A tryptophan sits on a strand of the target, a BPSL0067 family protein from the Telluria group, at a site where leucine, valine and methionine mix with arginines. The binder is a 118-residue nanobody directed at this site.

Target sequence: MPFVYKDVDKLINQPLAGSGTCVDIIKTYVPGLQGKPTTVWRAGENVMEAGSRIRKGTAIATFEHGRYPRRDHDNHAAIVVRVMGSGIWVADQWAGDAKRQYIGLRLIRVPAPHNQRNADGSFKRPSDNALAFYVIEK

Starting binder: QVQLVESGGGLVQAGGSLRLSCAASGFTDGIDAMAWFRRAPGKEREFVAAIKWKDGDTFYTDSVKGRFTISRDHAKNTVSLQMNSLRPEDTAVYYCATGERYGPFAYWGQGTRVTVSA

Here is the predicted structure of the unmutated complex.
């Protein structure tokens, strides 16, 4: 069952949630996921495959082997604003310099075909690749 | 170094229209998106609409969707907000803002006041 934060538009340009990591936007705002570790997350539908069926406010993340990866790079979590054929508009955050101290509005694009996958079939640059995102479920 | 100047605010009756304009000047190389925010009396500033500068993809907050249209003019470095079917709850100071890729909206104009009377 998807988790939804219906007021996602109100997050744009708000201060970083929690310690400022990408998952903290989910763990702070999304009903049903607040305060819970990412180890409870399971991959639901692929966002780009579901397309317009994905509701505004849906919590999404990159997954590998059905789980949110336990590394500090090449993974991401965000809240959907709008799904388009060209990619996913999201509200998201990440820890960064002084210019990244607020929740942003970002379009995560579908890359050109040669930039979509590595030779082993895994997604290239998952945090910047719309194809790599799945609905967060439990 | 980016400077933003809004114009087009004013007093209008409910059901009416206004067109806001925002001119960007100074160093503009890094602009990824331009947006409108608004602040109603006694409330926090809230997002209204955005447009990706290069490709024109747009996004609107739900309360204005279908009534407001954001557009851009590359030659003039301007963004506009056409506001139709105005309601008293649209009364606010409207701010133009720009952001870089991966950054927040960091550069802001002075604001232009829109008042919608019943």
């Amino acid at each position: 069952m998807p988790f939804v934060y219906k007021d996602v538009d109100k997050l744009i340009n708000q201060p970083l949630a929690g310690s400022g990591t990408c998952v903290d936007i989910i763990k702070t705002y999304v009903p049903g996921l607040q305060g819970k570790p990412t180890t409870v997350w399971r991959a639901g539908e692929n966002v780009m495959e579901a397309g317009s069926r994905i509701r505004k406010g849906t919590a999404i993340a990159t997954f590998e082997h059905g789980r949110y990866p336990r590394r500090d790079h090449d993974n991401h979590a965000a809240i959907v604003v709008r799904v388009m054929g060209s990619g996913i508009w999201v509200a998201d955050q990440w820890a960064g310099d002084a210019k990244r101290q607020y929740i942003g509005l970002r379009l995560i694009r579908v890359p050109a075909p040669h930039n979509q996958r590595n030779a082993d079939g895994s997604f290239k640059r998952p945090s910047d690749n719309a194809l790599a995102f799945y609905v967060i479920e439990k | 170094q980016v400077q933003l100047v809004e114009s087009g605010g004013g007093l209008v009756q409910a059901g009416g229209s206004l067109r806001l304009s925002c001119a960007a000047s100074g160093f503009t190389d890094g602009i990824d998106a331009m947006a409108w925010f608004r602040r109603a009396p006694g409330k926090e500033r809230e997002f209204v609409a955005a447009i990706k500068w290069k490709d024109g993809d747009t996004f609107y907050t739900d309360s204005v969707k279908g009534r407001f249209t954001i557009s851009r003019d590359h030659a003039k470095n301007t963004v506009s907000l056409q506001m139709n079917s105005l309601r008293p709850e649209d009364t606010a100071v409207y701010y133009c803002a720009t952001g870089e890729r991966y950054g927040p909206f960091a550069y802001w104009g002075q604001g232009t006041r829109v008042t919608v009377s019943a």

Nothing here is measured in a lab: the structures are predicted, and every effect is judged from them by computation. Numbering runs sequentially along each chain and follows no antibody scheme.

At the start, Lys52 in the binder's CDR2 rests against that tryptophan, Trp89, and target Leu107, while binder Asp55 forms a salt bridge with target Arg109. In CDR3, binder Glu100 pairs with target Lys99, and the framework residues Phe37 and Phe47 cover target Ile12. Each mutant is built from and compared with the best design so far, called the reference.

## Mutant 1: D55S and D57S

Following D55S and D57S, the complex with the target is predicted to be less stable. In the reference, binder Asp55 pairs with target Arg109, while Asp57 only grazes target Met84, Ser86, Trp89, Leu107 and Arg109. The serines take two negative charges away from an arginine's neighbourhood, a plausible cost, but the mutant has no reliable pose to confirm it.

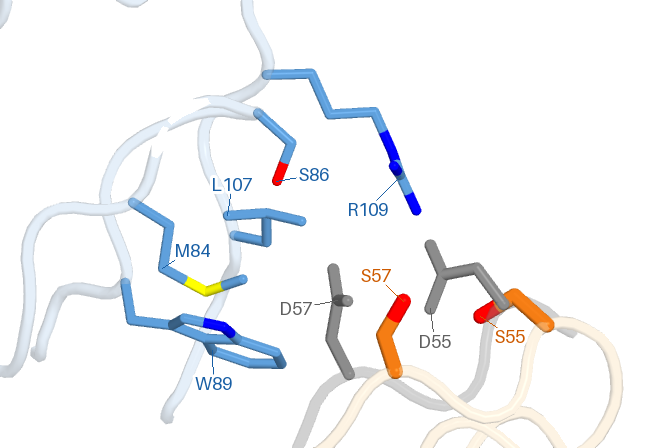
D55S and D57S, with old side chains in gray, new ones in orange, and target Met84, Ser86, Trp89, Leu107 and Arg109 in blue. Here and below, any dashes link polar atoms that lie close in one sampled model; a bond that most other predictions lack is treated as absent in the text.

## Mutant 2: D57S

In this model, D57S alone appears to leave the binder worse at binding the target. The light contacts of binder Asp57 do not readily explain this, and the serine version cannot be placed with confidence. The previous result therefore need not be blamed on losing Asp55. The starting design remains the reference.

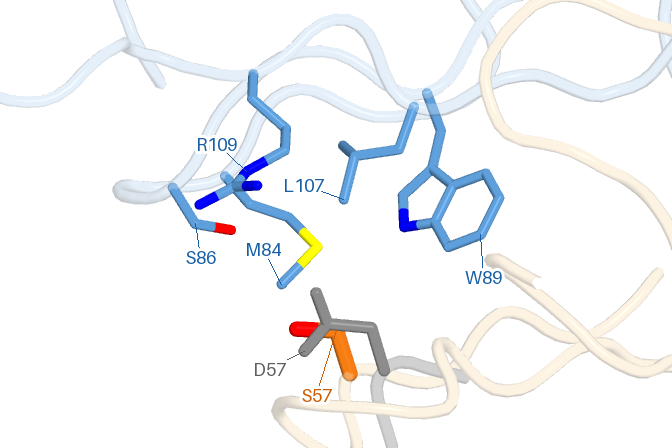
D57S beside target Met84, Ser86, Trp89, Leu107 and Arg109.

## Mutant 3: T58A and G99Q

Following T58A and G99Q, this binder is expected to bind the target more tightly. Binder position 58 keeps its hydrogen bond to target Arg82, which uses the backbone and needs no threonine hydroxyl. In CDR3, Gly99 has no steady contact, whereas Gln99 hydrogen-bonds to the backbone of target Leu105.

Elsewhere, target Arg109 trades binder Asp55 for Asp32 as its salt-bridge partner, binder Phe59 gains contact with target Leu105, and binder Tyr102 eases off target Arg106. The glutamine's bond is an appealing explanation, though neither change is tested alone. Both are carried into the new reference.

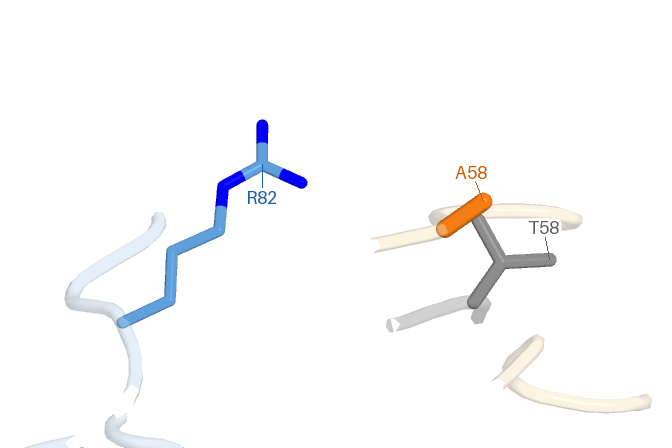
T58A next to target Arg82.

## Mutant 4: A33Y and A58D

Computed against the reference, A33Y with A58D is negative for binding. Binder Ala33 only brushes target Trp89, and Tyr33 presses against it, but Asp58 loses the backbone bond to target Arg82. Binder Asp32 also gives up its salt bridge to target Arg109, and binder Lys52 leaves target Leu107. The added aromatic contact apparently fails to repay these losses.

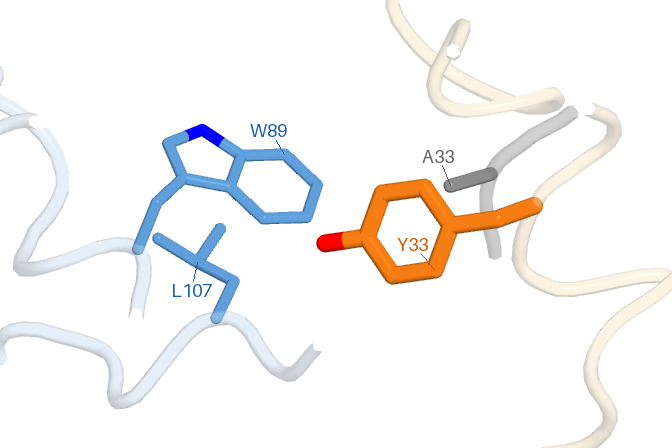
A33Y with target Trp89 and Leu107.

## Mutant 5: D32E and F59R

Following D32E and F59R, the modelled complex is far less stable. Binder Phe59 lies against target Val81, Trp89 and Leu105, a nonpolar patch likely to be a poor home for arginine's charge. Glu32 keeps the charge that pairs with target Arg109 but holds it farther out. No dependable pose emerges, and either change could contribute.

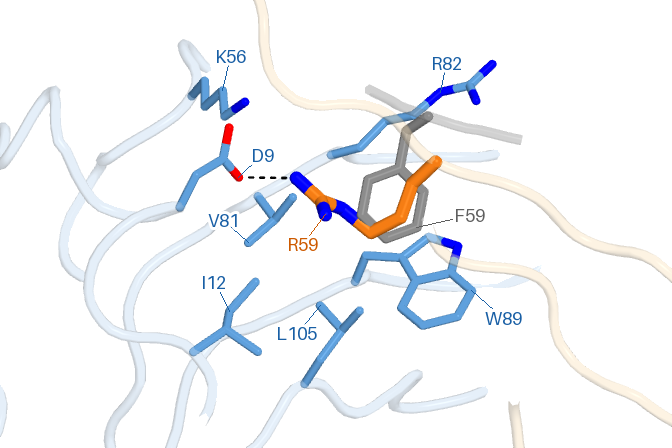
F59R among target residues including Val81, Arg82, Trp89 and Leu105.

## Mutant 6: K52E and Q99R

In this model, K52E and Q99R appear to make the binder much worse at binding. Binder Lys52 touches target Trp89 and Leu107 near the like charge of Arg109, so reversing its charge looks helpful on paper. However, that could put a carboxylate against nonpolar groups, while Arg99 may disrupt the glutamine's bond to the target Leu105 backbone. Both remain inferences, since the mutant's position on the target is uncertain.

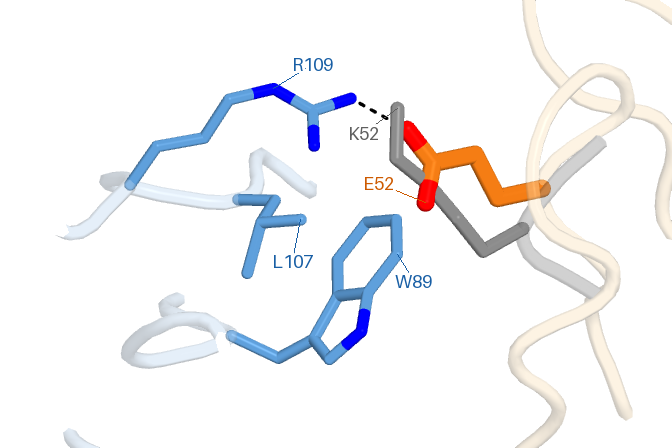
K52E near target Trp89, Leu107 and Arg109.

## Mutant 7: K52T and F105V

Following K52T and F105V, this binder is predicted to bind about as tightly as the reference. Binder Thr52 sheds the positive charge near target Arg109 and contacts target Met84 and Trp89, where lysine contacts Trp89 and Leu107. Binder Phe105 leans on target Leu105, but the smaller valine merely skims target Lys99. A gain and a loss may cancel, or both changes may be neutral. Neither is kept.

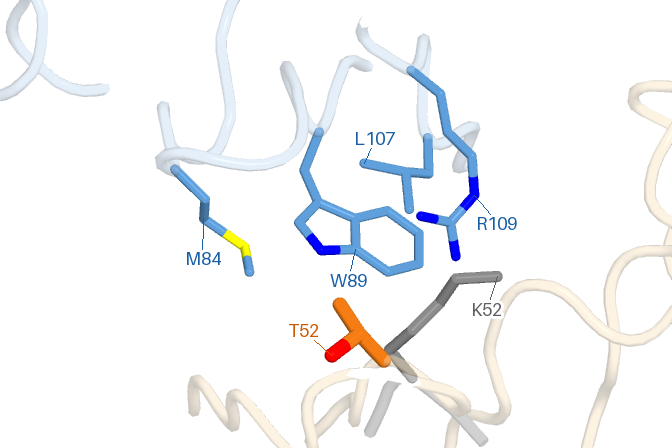
K52T with target Met84, Trp89, Leu107 and Arg109.

## Mutant 8: A58L and F105L

The computed outcome of A58L with F105L is strongly negative for binding relative to the reference. Binder Ala58 bonds to target Arg82 through its backbone, so a leucine adds bulk that the bond does not need. Binder position 105 meanwhile loses the flat ring that meets target Leu105. Crowding or poorer packing could be responsible, but there is no trustworthy pose to tell them apart.

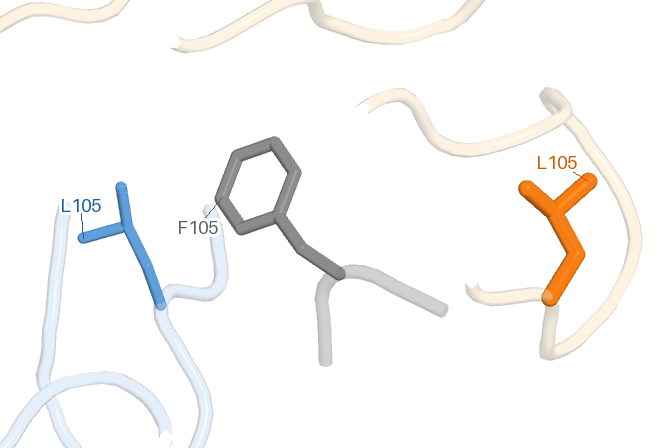
F105L beside target Leu105, with the mutant laid onto the reference pose.

## Mutant 9: F59D and F105Y

With F59D and F105Y, the complex is predicted to lose stability. Both binder phenylalanines touch target Leu105, and Phe59 also covers target Val81 and Trp89. The mutant finds no convincing placement, perhaps because a carboxylate and a hydroxyl are costly to strip of water against these nonpolar groups.

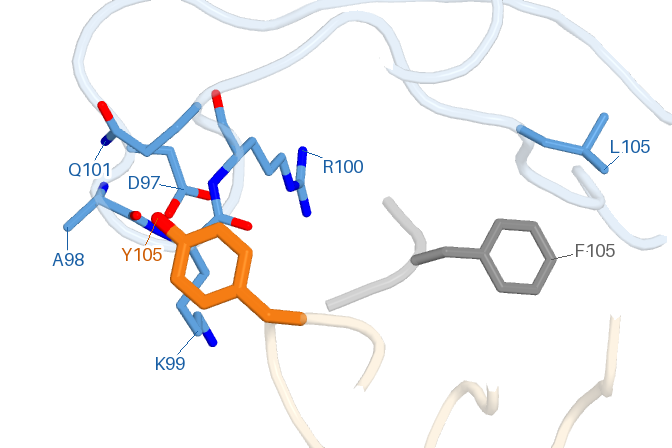
F105Y laid onto the reference pose, with target Asp97, Ala98, Lys99, Arg100, Gln101 and Leu105.

## Mutant 10: F59S and F105I

As modelled, F59S and F105I appear to leave the binder far worse at binding the target. Serine is probably too small and polar to cover target Val81, Trp89 and Leu105 as binder Phe59 does, and a branched isoleucine may not reproduce the fit of binder Phe105. The pose is unresolved, as is each change's share of the loss.

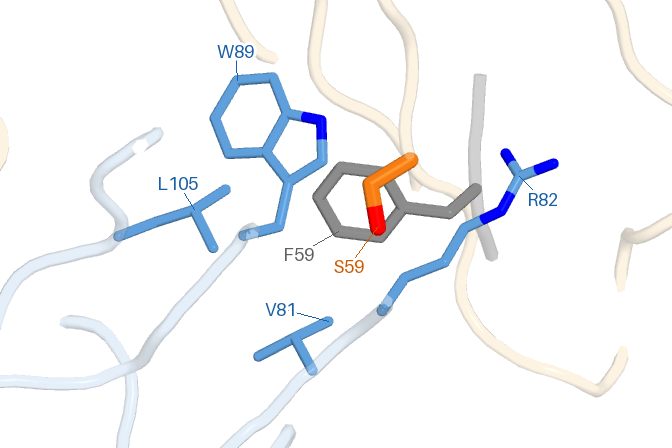
F59S facing target Val81, Arg82, Trp89 and Leu105.

## Mutant 11: P104E and F105I

Following P104E and F105I, this binder is expected to bind much less tightly. Binder Pro104 rests against target Arg100, and Phe105 against target Leu105. Glutamate could in principle pair with the arginine, but no reliable pose shows this, and removing proline may loosen CDR3. F105I appears in two large losses, though never by itself.

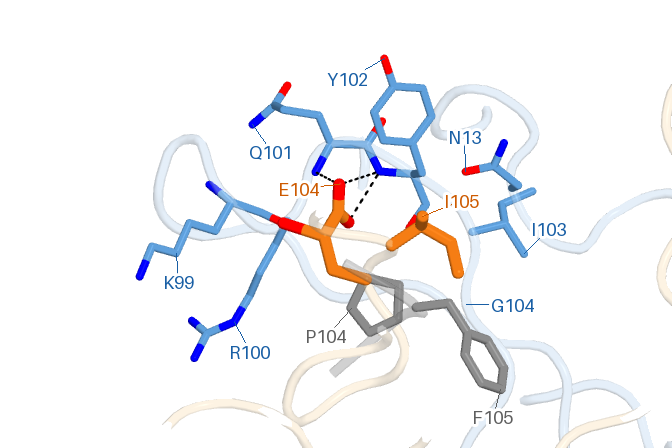
P104E and F105I near target residues including Asn13, Lys99, Arg100 and Tyr102.

## Mutant 12: Q99E

Computed against the reference, Q99E is strongly negative for binding. Glutamate has nearly the shape of binder Gln99, which hydrogen-bonds to the backbone of target Leu105. An amide can donate a hydrogen to a backbone carbonyl, whereas a carboxylate cannot and is also harder to bury. The mutant has no secure pose, but this single change suggests that the neutral amide matters.

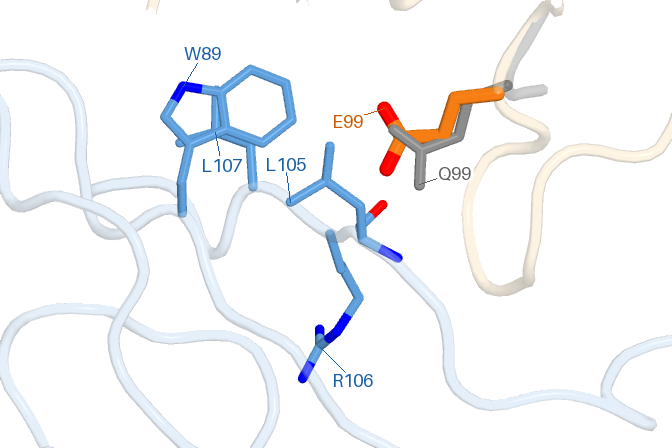
Q99E with target Trp89, Leu105, Arg106 and Leu107.

## Mutant 13: Q99Y and Y102W

Following Q99Y and Y102W, the predicted complex is less stable. Binder position 99 swaps the amide that bonds to the target backbone for a stiff ring, which may be unable to make that bond. Binder Tyr102 only lightly meets target Arg100 and Arg106, and with the mutant's placement in doubt, nothing shows tryptophan doing more.

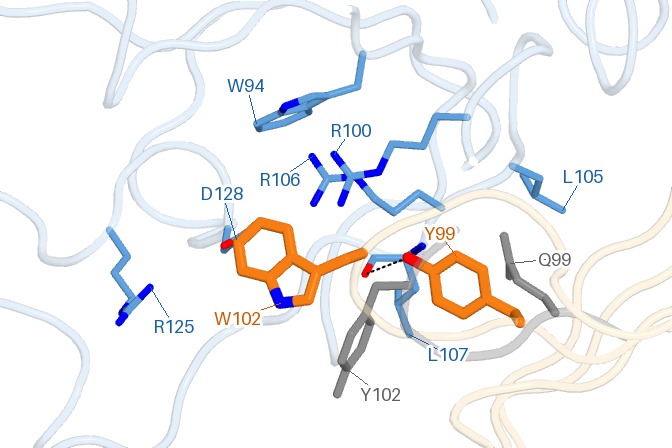
Q99Y and Y102W amid target Trp94, Arg100, Leu105, Arg106, Leu107, Arg125 and Asp128.

## Mutant 14: D55K and Q99Y

In this model, D55K with Q99Y appears to leave a much poorer binder. The glutamine that bonds to target Leu105 is again replaced, and again no clear pose forms. Binder Asp55 now only grazes target Ser86, but a lysine there might be repelled by the site's arginines. The loss is larger than with Q99Y and Y102W, which hints at such a cost without isolating it.

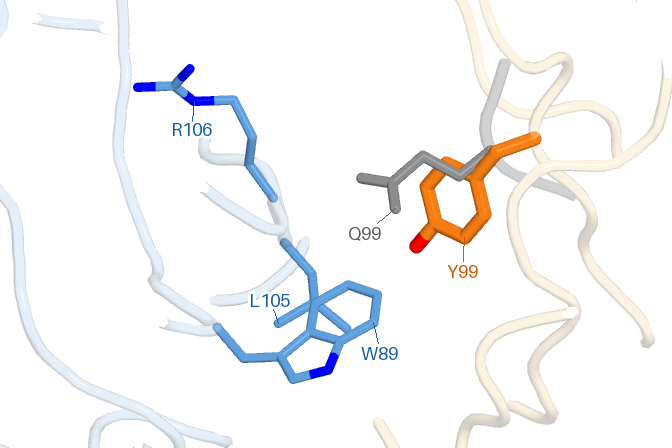
Q99Y laid onto the reference pose, beside target Trp89, Leu105 and Arg106.

## Mutant 15: D57G

Following D57G, this binder is predicted to hold the target less tightly. In the current reference, binder Asp57 lies against target Met84. Glycine removes that side chain, and the pose becomes uncertain. Serine also fares worse here, so aspartate may supply contact, charge or support for the CDR2 loop that both smaller residues lack.

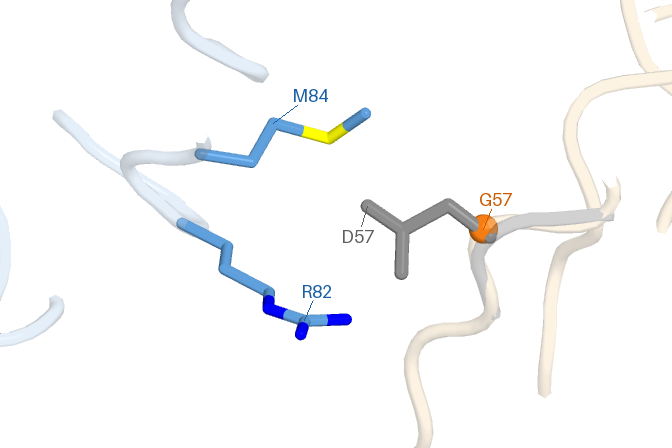
D57G laid onto the reference pose, with target Arg82 and Met84.

## Mutant 16: F59L and Y102R

Computed against the reference, F59L with Y102R is positive for binding. Binder Leu59 keeps the phenylalanine's contacts with target Val81, Trp89 and Leu105 and adds Arg82, so this patch does not demand an aromatic ring. Where binder Tyr102 makes only glancing contact, Arg102 forms a salt bridge with target Asp128 and a backbone hydrogen bond to target Arg100. Binder Lys52 also comes to rest against target Arg109.

These gains seem to outweigh placing the new arginine near target Arg106 and Arg125, though the credit cannot be divided between the changes. Both join T58A and G99Q in the reference.

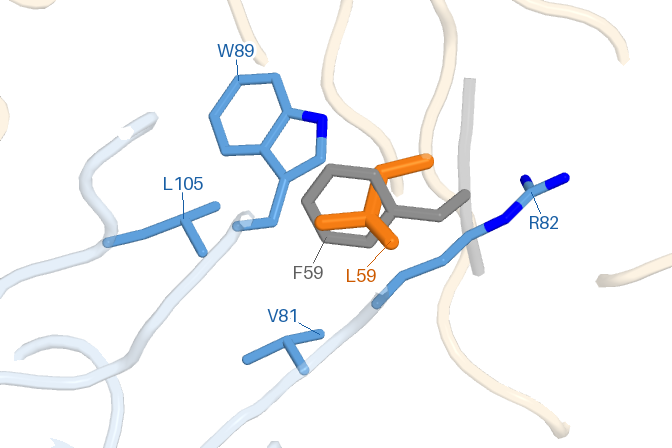
F59L against target Val81, Arg82, Trp89 and Leu105.

## Mutant 17: K52N

Following K52N, the complex is predicted to be far more stable. Binder Lys52 touches target Leu107 and Arg109, bringing two positive charges together. Asn52 keeps the leucine contact, removes the charge and hydrogen-bonds to target Ser86, while binder Asp57 loses its own bond to that serine.

Binder Asp32 now also lies against target Arg109 and binder Ala33 against target Leu107. In the framework, Arg45 gains a backbone hydrogen bond to target Asn13 as Phe37 and Phe47 leave target Ile12. A short, neutral, polar side chain probably relieves repulsion and lets the binder reseat. Glutamate and threonine also remove the positive charge, but their companion changes obscure their own effects. K52N is kept.

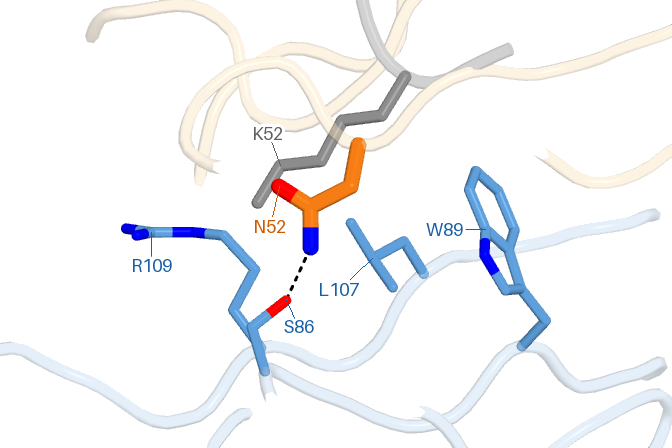
K52N with target Ser86, Trp89, Leu107 and Arg109.

## What this target wants

The best design overall carries K52N, T58A, F59L, G99Q and Y102R. It is predicted to bind far better than the start, and its interface is modelled with confidence.

Final binder: QVQLVESGGGLVQAGGSLRLSCAASGFTDGIDAMAWFRRAPGKEREFVAAINWKDGDALYTDSVKGRFTISRDHAKNTVSLQMNSLRPEDTAVYYCATQERRGPFAYWGQGTRVTVSA

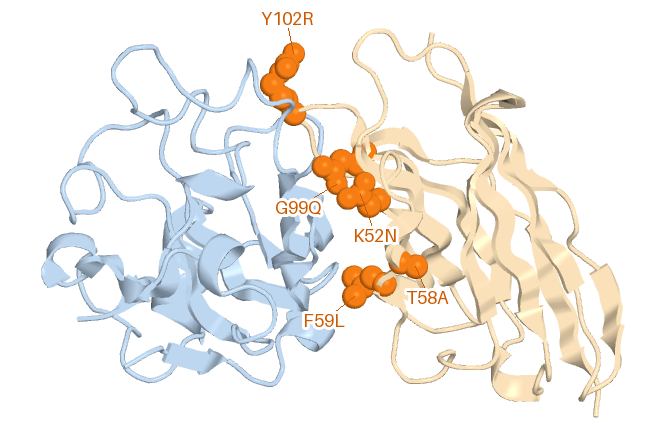
The whole final complex, with the target in pale blue, the binder in pale orange and side chains that differ from the start as orange spheres.

The predictions favor nonpolar cover for target Trp89 and its neighbours Val81, Leu105 and Leu107, supplied by binder Ala33, Phe47, Ala50, Leu59 and Phe105. Around that core they favor neutral amides: binder Asn52 bonds to target Ser86, and binder Gln99 to the target backbone, at Leu107 in the final complex. Among the charged residues, binder Asp32 pairs with target Arg109, Asp57 lies against target Met84, and Arg102 sits against target Arg125 and Asp128, although its salt bridge does not persist in the final model.

The clearest things to avoid, each shown by a single change, are lysine at binder position 52, glutamate at 99, and serine or glycine at 57. More tentatively, because the changes come in pairs, the predictions favor keeping binder position 59 hydrophobic, 33 and 58 small, and Pro104 and Phe105 in place, with no arginine or tyrosine at 99.